The target is citrate lyase acyl carrier protein from Spirochaetota.

Target sequence: MEFIKSEAGSLESSDCLVSVEPSENFILEIVSTVDKQFHELIINDIKSTIEKFKNQHGISELPLKVKIEDRGALSFALKARVMTALSRSIKR

Starting binder sequence: SKPPKYEILKTIRISPEEVKEVVNLGGRVVEVEKLKNGKYILKTEKGEVENLSHEEVLEEILEVYGDEEDVEDMDDILDDIEKVYDIFFN

Predicted complex (target, then binder):
Amino acid sequence: MEFIKSEAGSLESSDCLVSVEPSENFILEIVSTVDKQFHELIINDIKSTIEKFKNQHGISELPLKVKIEDRGALSFALKARVMTALSRSIKR
Amino acid sequence: SKPPKYEILKTIRISPEEVKEVVNLGGRVVEVEKLKNGKYILKTEKGEVENLSHEEVLEEILEVYGDEEDVEDMDDILDDIEKVYDIFFN
């Protein structure tokens, strides 16, 4: 399965911008201005979404760099942006 | 203690065998990595120190900055790195 650069979301308040690009190894980069107590929740949401994507496509290792620039997105929005960016990264 | 002058982005990077965090610590950029072997690499204005335990990172921060608030902040950062590591690799 081949991948291309993609993104979803925005840097607006209460949103997040998710950027995906091909990479030799999986890299997750999270840039957030929210309180530390929400970091664990954000990371759990991102991991669960990535695992769901991998399971849906039968991928064991994801050759992507995923960058999330969070501006206070709610859990459902964060998950939706991550899944959308990942889905868009699949080359047709 | 002293809050940041302006919004400082915390950057958490997760790669195959490491979790790295780049943070603002009292207005200074500090890089800390937890490796698969359970040890840390710490980069401060003084330089880079490898093979550190949790407590050794705190000792180094105190030595570099001399501020107990910075030690408390770094302890919180290391706890966060440990949680992130556990989430992704265990």

All structures and outcomes here are computed predictions, not measurements.

## Round 1: I14E, K83T

Together, I14E and K83T appear to impair predicted binding severely. In the starting design, our first reference, binder Ile14 packs against target Leu28 and shares a backbone hydrogen bond with it, while binder Lys83 only grazes target Glu40. The variant has no reliable pose. A charge beside leucine is a plausible cause, though neither substitution is isolated.

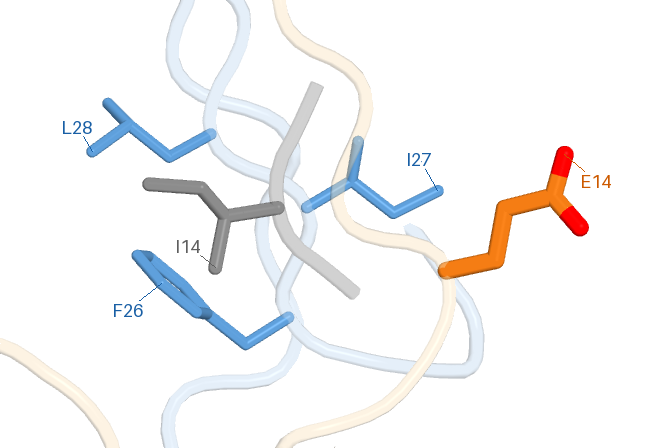
I14E overlaid on the reference pose near target Phe26, Ile27 and Leu28, with the old side chain gray, the new one orange and target residues blue. Only one of the repeated predictions is pictured each time, with dashes for its possible hydrogen bonds; the description keeps to bonds found in a majority of the models.

## Round 2: K83F, V84P

In the K83F/V84P variant, predicted recognition of the target is much poorer. Val84, in the binder's second helix, normally rests on target Ile43. Proline may disrupt that helix, but no dependable pose emerges, and Phe83 could also contribute.

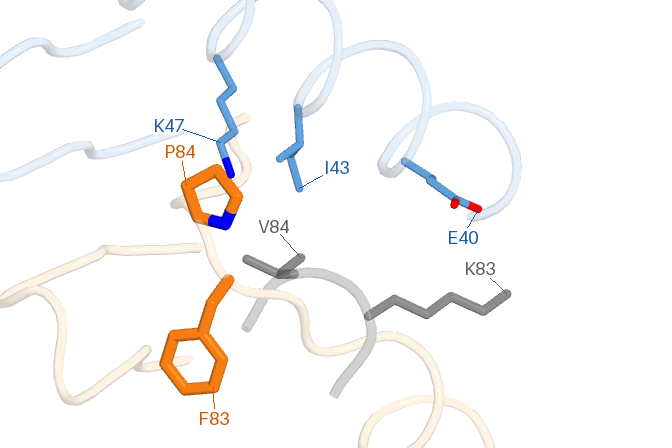
K83F and V84P overlaid on the reference pose near target Glu40, Ile43 and Lys47.

## Round 3: I12V

Predicted affinity following I12V falls sharply from the reference. Ile12, in the binder's first strand, forms a backbone hydrogen bond with target Ile30. Valine could do the same, so the contacts do not explain why the variant finds no convincing pose.

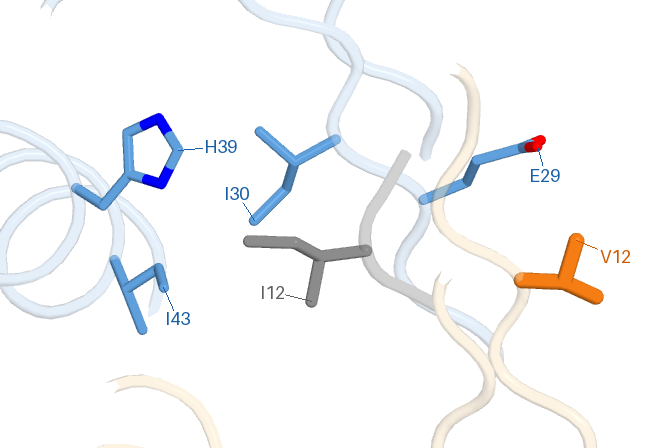
I12V overlaid on the reference pose near target Glu29, Ile30, His39 and Ile43.

## Round 4: I14E, F88Y

I14E with F88Y appears to weaken modelled binding greatly. Binder Phe88 lies against target Leu28, Ile43 and Lys47, a largely greasy site that may not suit a hydroxyl. However, I14E also featured in round 1, which likewise gave no reliable pose, so tyrosine's effect is unknown.

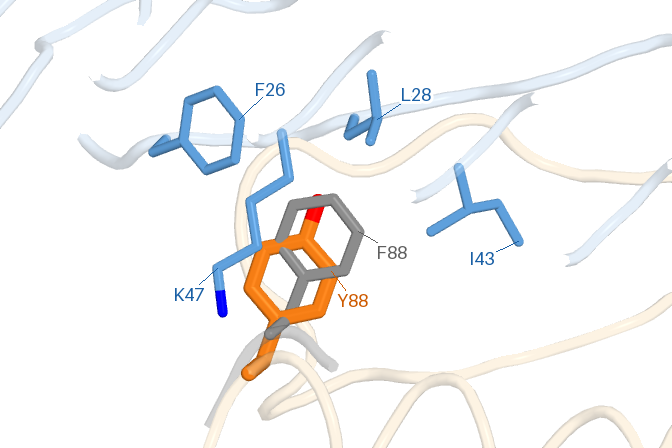
F88Y overlaid on the reference pose near target Phe26, Leu28, Ile43 and Lys47.

## Round 5: R13F

In the R13F variant, predicted recognition is better. Binder Arg13 packs on target Ile27, near the like charge of target Lys65. Phe13 instead packs on target Leu28, Ile30 and Ile43, and takes up the backbone hydrogen bond to Leu28.

The pose shifts, apparently sliding the strand pairing by one residue. Binder Lys10 trades its backbone bond with target Ser32 for a salt bridge to target Glu29, and binder Ile8 reaches target His39. Hydrophobic burial and relief of repulsion may both help. This variant becomes the reference.

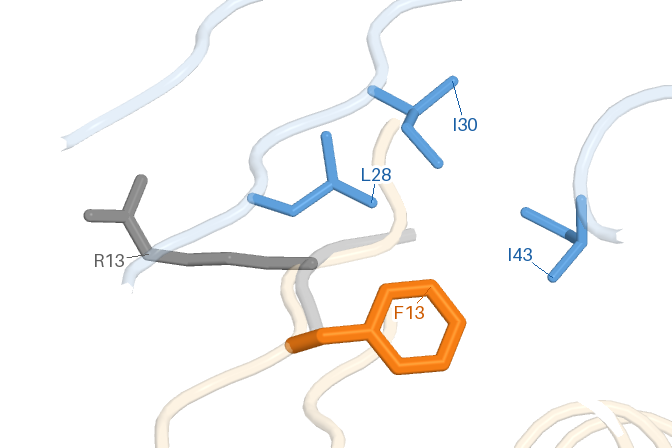
R13F near target Leu28, Ile30 and Ile43, with the old binder overlaid on the new pose.

## Round 6: Y6K, E21D

Predicted affinity following Y6K and E21D drops steeply. Binder Tyr6 and Glu21 only brush target Lys36 and His39, respectively, and their replacements make little contact. The pose moves, however: binder Ile12 pairs with target Ile30 again, and the salt bridge to target Glu29 disappears. A slip toward the original pairing may explain the loss.

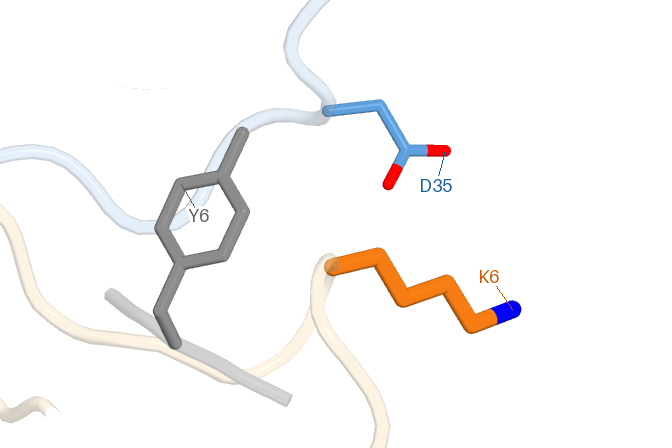
Y6K near target Asp35, with the old binder overlaid on the new pose.

## Round 7: I87W, N90Y

I87W with N90Y appears to impair predicted binding. Binder Ile87 packs on Glu40 and Asn44 of the target helix. Trp87 leaves Glu40 and lies on Ile43, Asn44 and Lys47, while Tyr90 loses binder Asn90's faint touch on Lys47. The bulky indole may fit less well, but it is not tested alone.

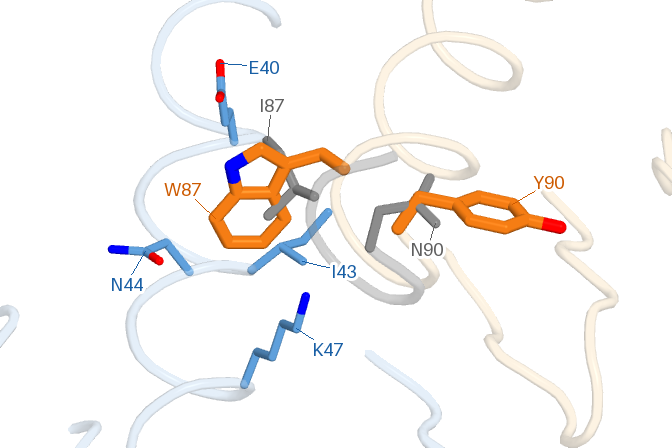
I87W and N90Y near target Glu40, Ile43, Asn44 and Lys47.

## Round 8: I12P, I87E

In the I12P/I87E variant, predicted recognition is far poorer, and no trustworthy pose forms. Replacing binder Ile12, which packs on target Glu29, with proline could distort the pairing strand. Binder Glu87 would put a negative charge beside target Glu40. Either might suffice.

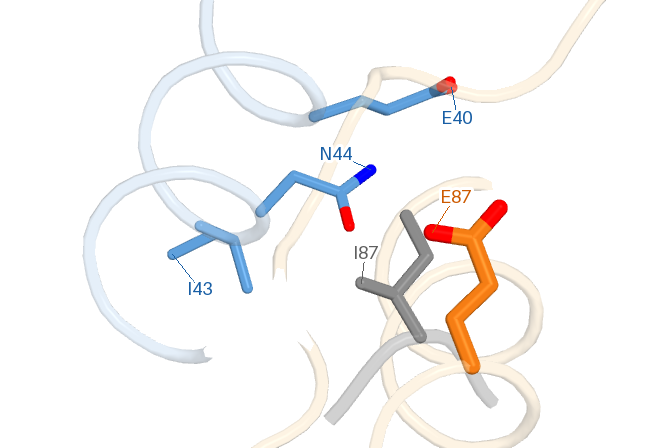
I87E overlaid on the reference pose near target Glu40, Ile43 and Asn44.

## Round 9: F13V

Predicted affinity following F13V is roughly maintained. Binder Val13 keeps the backbone bond and packing with target Leu28 but no longer reaches target Ile30 or Ile43; binder Ile87 now packs on Ile43. This suggests that a nonpolar side chain matters more here than a ring. The reference keeps Phe13.

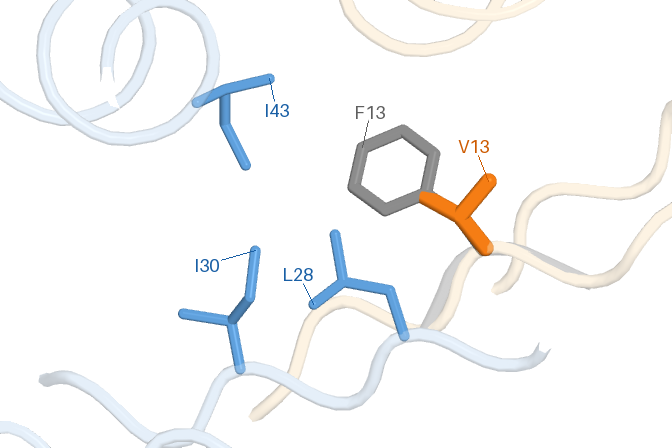
F13V near target Leu28, Ile30 and Ile43.

## Round 10: I14N, E21L

I14N with E21L appears to improve predicted binding. In the shifted pose, binder position 14 only skims target Phe26 and Ile27, which probably explains why a polar residue is now acceptable. Binder Leu21, like the glutamate before it, hardly meets target His39.

The gains lie elsewhere: binder Thr11 packs on target Ile30, and binder Asp80 and Val84 on target His39. Neither substitution can be credited alone, and both enter the reference.

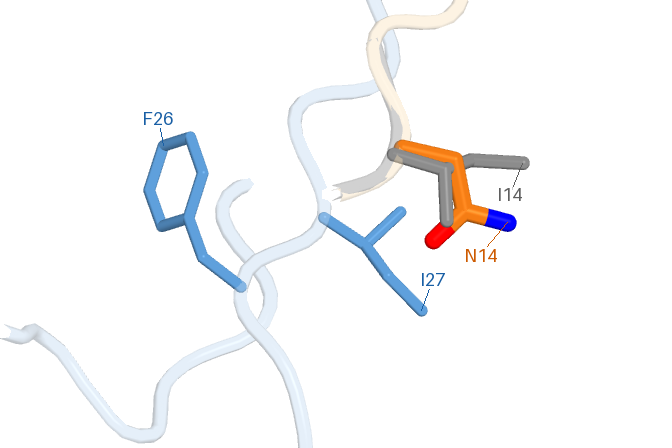
I14N near target Phe26 and Ile27.

## Round 11: L9N, K10M

In the L9N/K10M variant, predicted recognition is much weaker. Binder Asn9 lacks Leu9's backbone bond to target Ser32. Binder Met10 cannot form Lys10's salt bridge to target Glu29, and it takes over the backbone bond to target Ile30 from binder Thr11. The lost charge and disturbed pairing are both plausible causes.

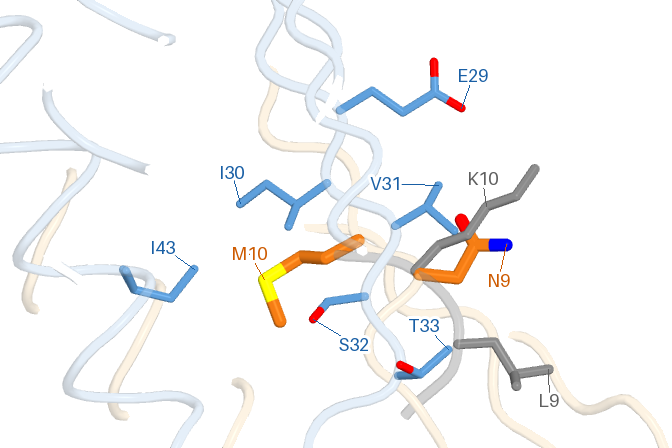
L9N and K10M near target Glu29, Ile30, Val31, Ser32, Thr33 and Ile43.

## Round 12: F88A, N90H

Predicted affinity following F88A and N90H decreases greatly. Binder Phe88 spans target Phe26, Leu28, Ile43 and Lys47, bridging strand and helix, whereas Ala88 scarcely reaches Lys47. Binder position 90 loses only a marginal contact, so the emptied hydrophobic site is the likelier cause.

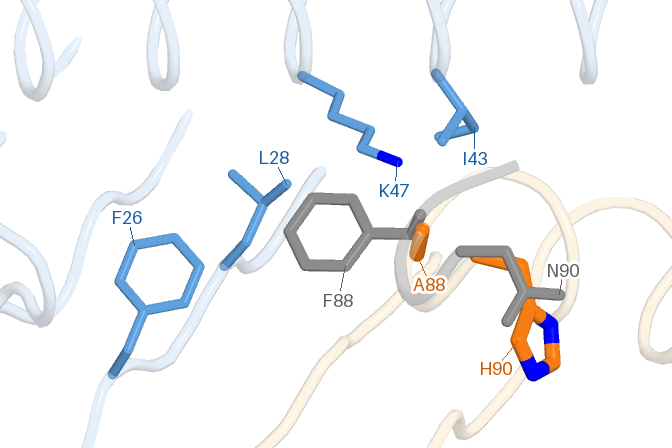
F88A and N90H near target Phe26, Leu28, Ile43 and Lys47.

## Round 13: I8T, F13Y

I8T with F13Y appears to damage predicted binding badly. Binder Thr8 loses Ile8's packing on target His39, and binder Tyr13 holds target Leu28 but not Ile30 or Ile43. Val13 lost those same contacts harmlessly, so the hydroxyl near a greasy surface or the change at position 8 may be responsible.

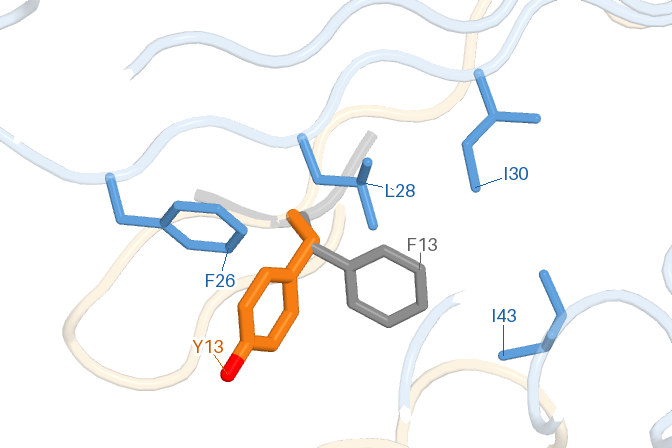
F13Y near target Phe26, Leu28, Ile30 and Ile43.

## Round 14: V84L, F88L

In the V84L/F88L variant, predicted recognition is far worse. Binder Leu84 retains target Ile43 but gives up His39 and Glu40. Binder Leu88 packs only on target Lys47, leaving Phe26, Leu28 and Ile43. A new salt bridge from binder Asp80 to target Lys36 does not compensate. Shape, as well as hydrophobicity, seems to matter along this helix.

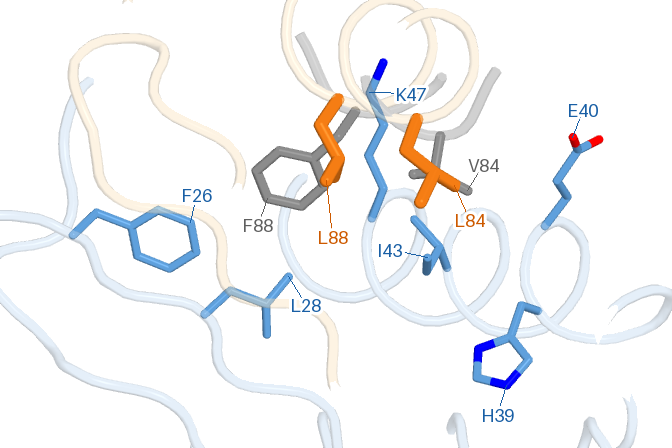
V84L and F88L near target Phe26, Leu28, His39, Glu40, Ile43 and Lys47.

## Round 15: S15D

Predicted affinity following S15D stays about level with the reference. Asp15, in a binder loop, preserves serine's packing and backbone bond with target Phe26. Its charge sits near target Glu61 without evident net cost. The substitution is not adopted in this round.

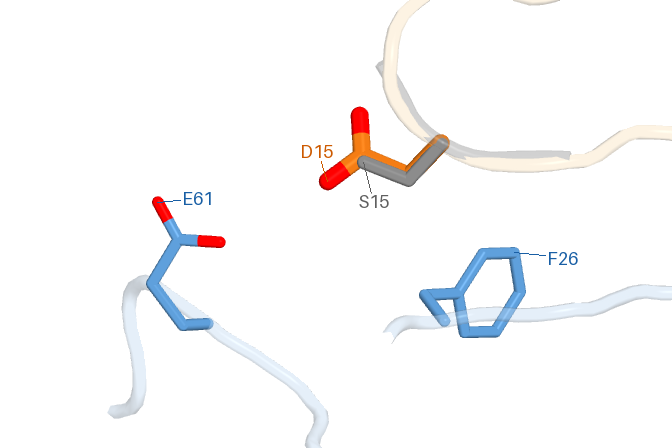
S15D near target Phe26 and Glu61.

## Round 16: I12W

I12W appears to have little effect on predicted binding. Binder Trp12 keeps the packing on target Glu29 and adds target Ile27. This side of the strand faces away from the hydrophobic site, and seems to accept bulk without rewarding it. Ile12 stays in the reference.

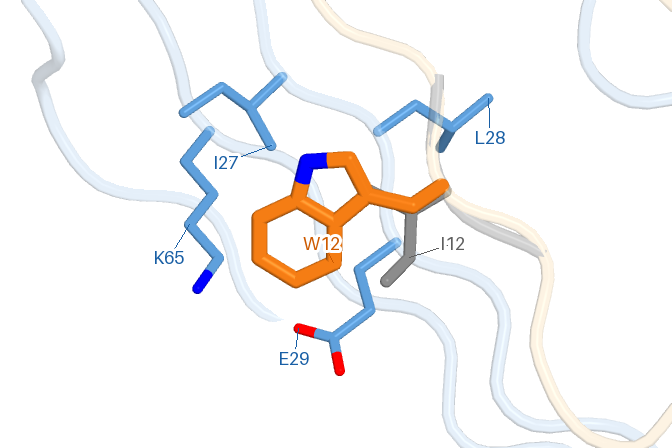
I12W near target Ile27, Leu28, Glu29 and Lys65.

## Round 17: E7D, L9A

In the E7D/L9A variant, predicted recognition is essentially intact. Binder Asp7 still packs on target Thr33, and binder Ala9 still hydrogen-bonds to target Ser32. That bond uses the backbone, so the leucine side chain seems dispensable. The reference is unchanged.

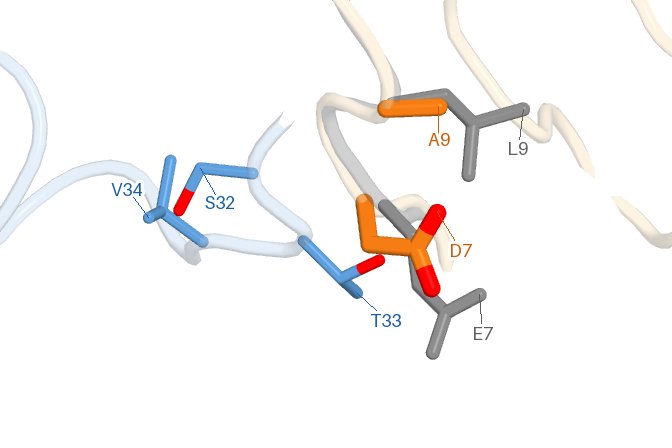
E7D and L9A near target Ser32, Thr33 and Val34.

## Round 18: L62E, D80H

Predicted affinity following L62E and D80H increases. Position 62, in the binder's first helix, makes no lasting target contact either way. Binder Asp80 hydrogen-bonds to target His39 but lies near the like charge of target Glu40. His80 instead packs on target Lys36, which binder Tyr6 and Ile8 now also engage.

Relieved repulsion may help, although D80H is not isolated. The backbone bond from binder Leu9 to target Ser32 is lost, suggesting it is not essential. Both substitutions carry forward.

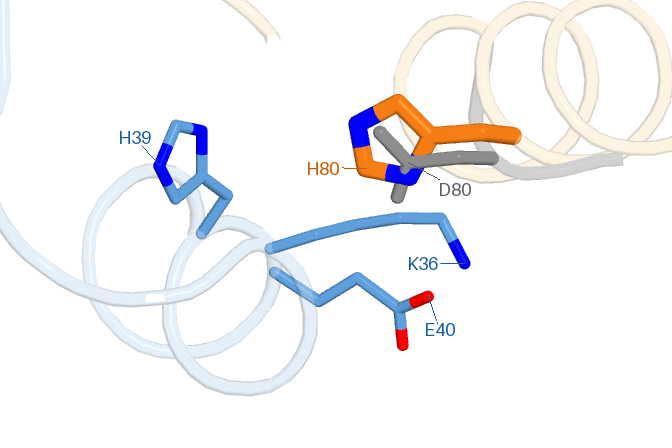
D80H near target Lys36, His39 and Glu40.

## Round 19: S15D, P16K

S15D with P16K appears to improve predicted binding. Binder Asp15 keeps serine's contacts with target Phe26, adds a hydrogen bond to that residue's backbone, and packs on target Asn25. Binder position 16 has no stable target contact before or after. S15D alone was neutral on an earlier reference, so the gain may depend on Lys16 or on the intervening substitutions. Both are kept.

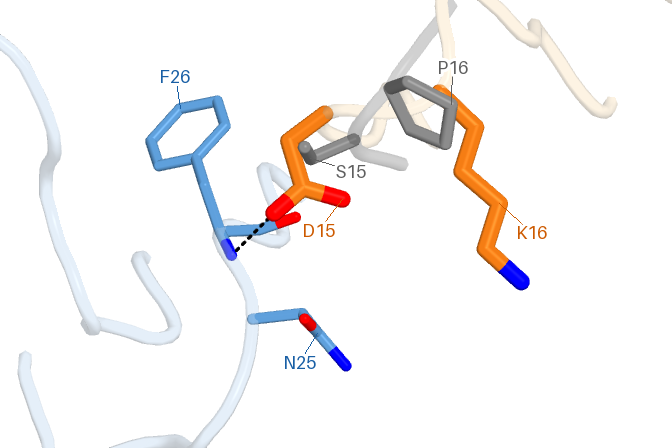
S15D and P16K near target Asn25 and Phe26.

## What the predictions favor

The best design overall comes from round 19 and carries R13F, I14N, S15D, P16K, E21L, L62E and D80H. Its interface is confidently modelled, and it is predicted to bind far better than the start.

Final binder sequence: SKPPKYEILKTIFNDKEEVKLVVNLGGRVVEVEKLKNGKYILKTEKGEVENLSHEEVLEEIEEVYGDEEDVEDMDDILDHIEKVYDIFFN

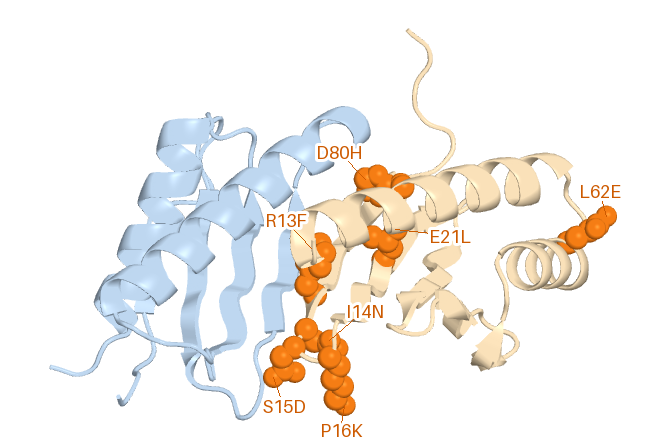
The final complex, with the target pale blue, the binder pale orange and side chains that differ from the start as orange spheres.

The predictions favor a binder strand whose residues 11, 13 and 15 pair through their backbones with target Ile30, Leu28 and Phe26. Binder position 13 suits a nonpolar side chain, phenylalanine or valine, and position 10 a lysine facing target Glu29. The favored designs also keep binder Ile8 against target His39, and the best has binder Asp15 hydrogen-bonded to the target loop.

On the binder helix, they favor a large hydrophobic ring at position 88, set among target Phe26, Leu28, Ile43 and Lys47. Compact, branched Val84 and Ile87 rest on the target helix, with binder His80 beside target Lys36.

Avoid shrinking binder Phe88, placing proline in the contacting strand or helix, putting acidic residues beside target Glu40, or disturbing the strand pairing. These cautions are inferences, drawn mostly from paired substitutions.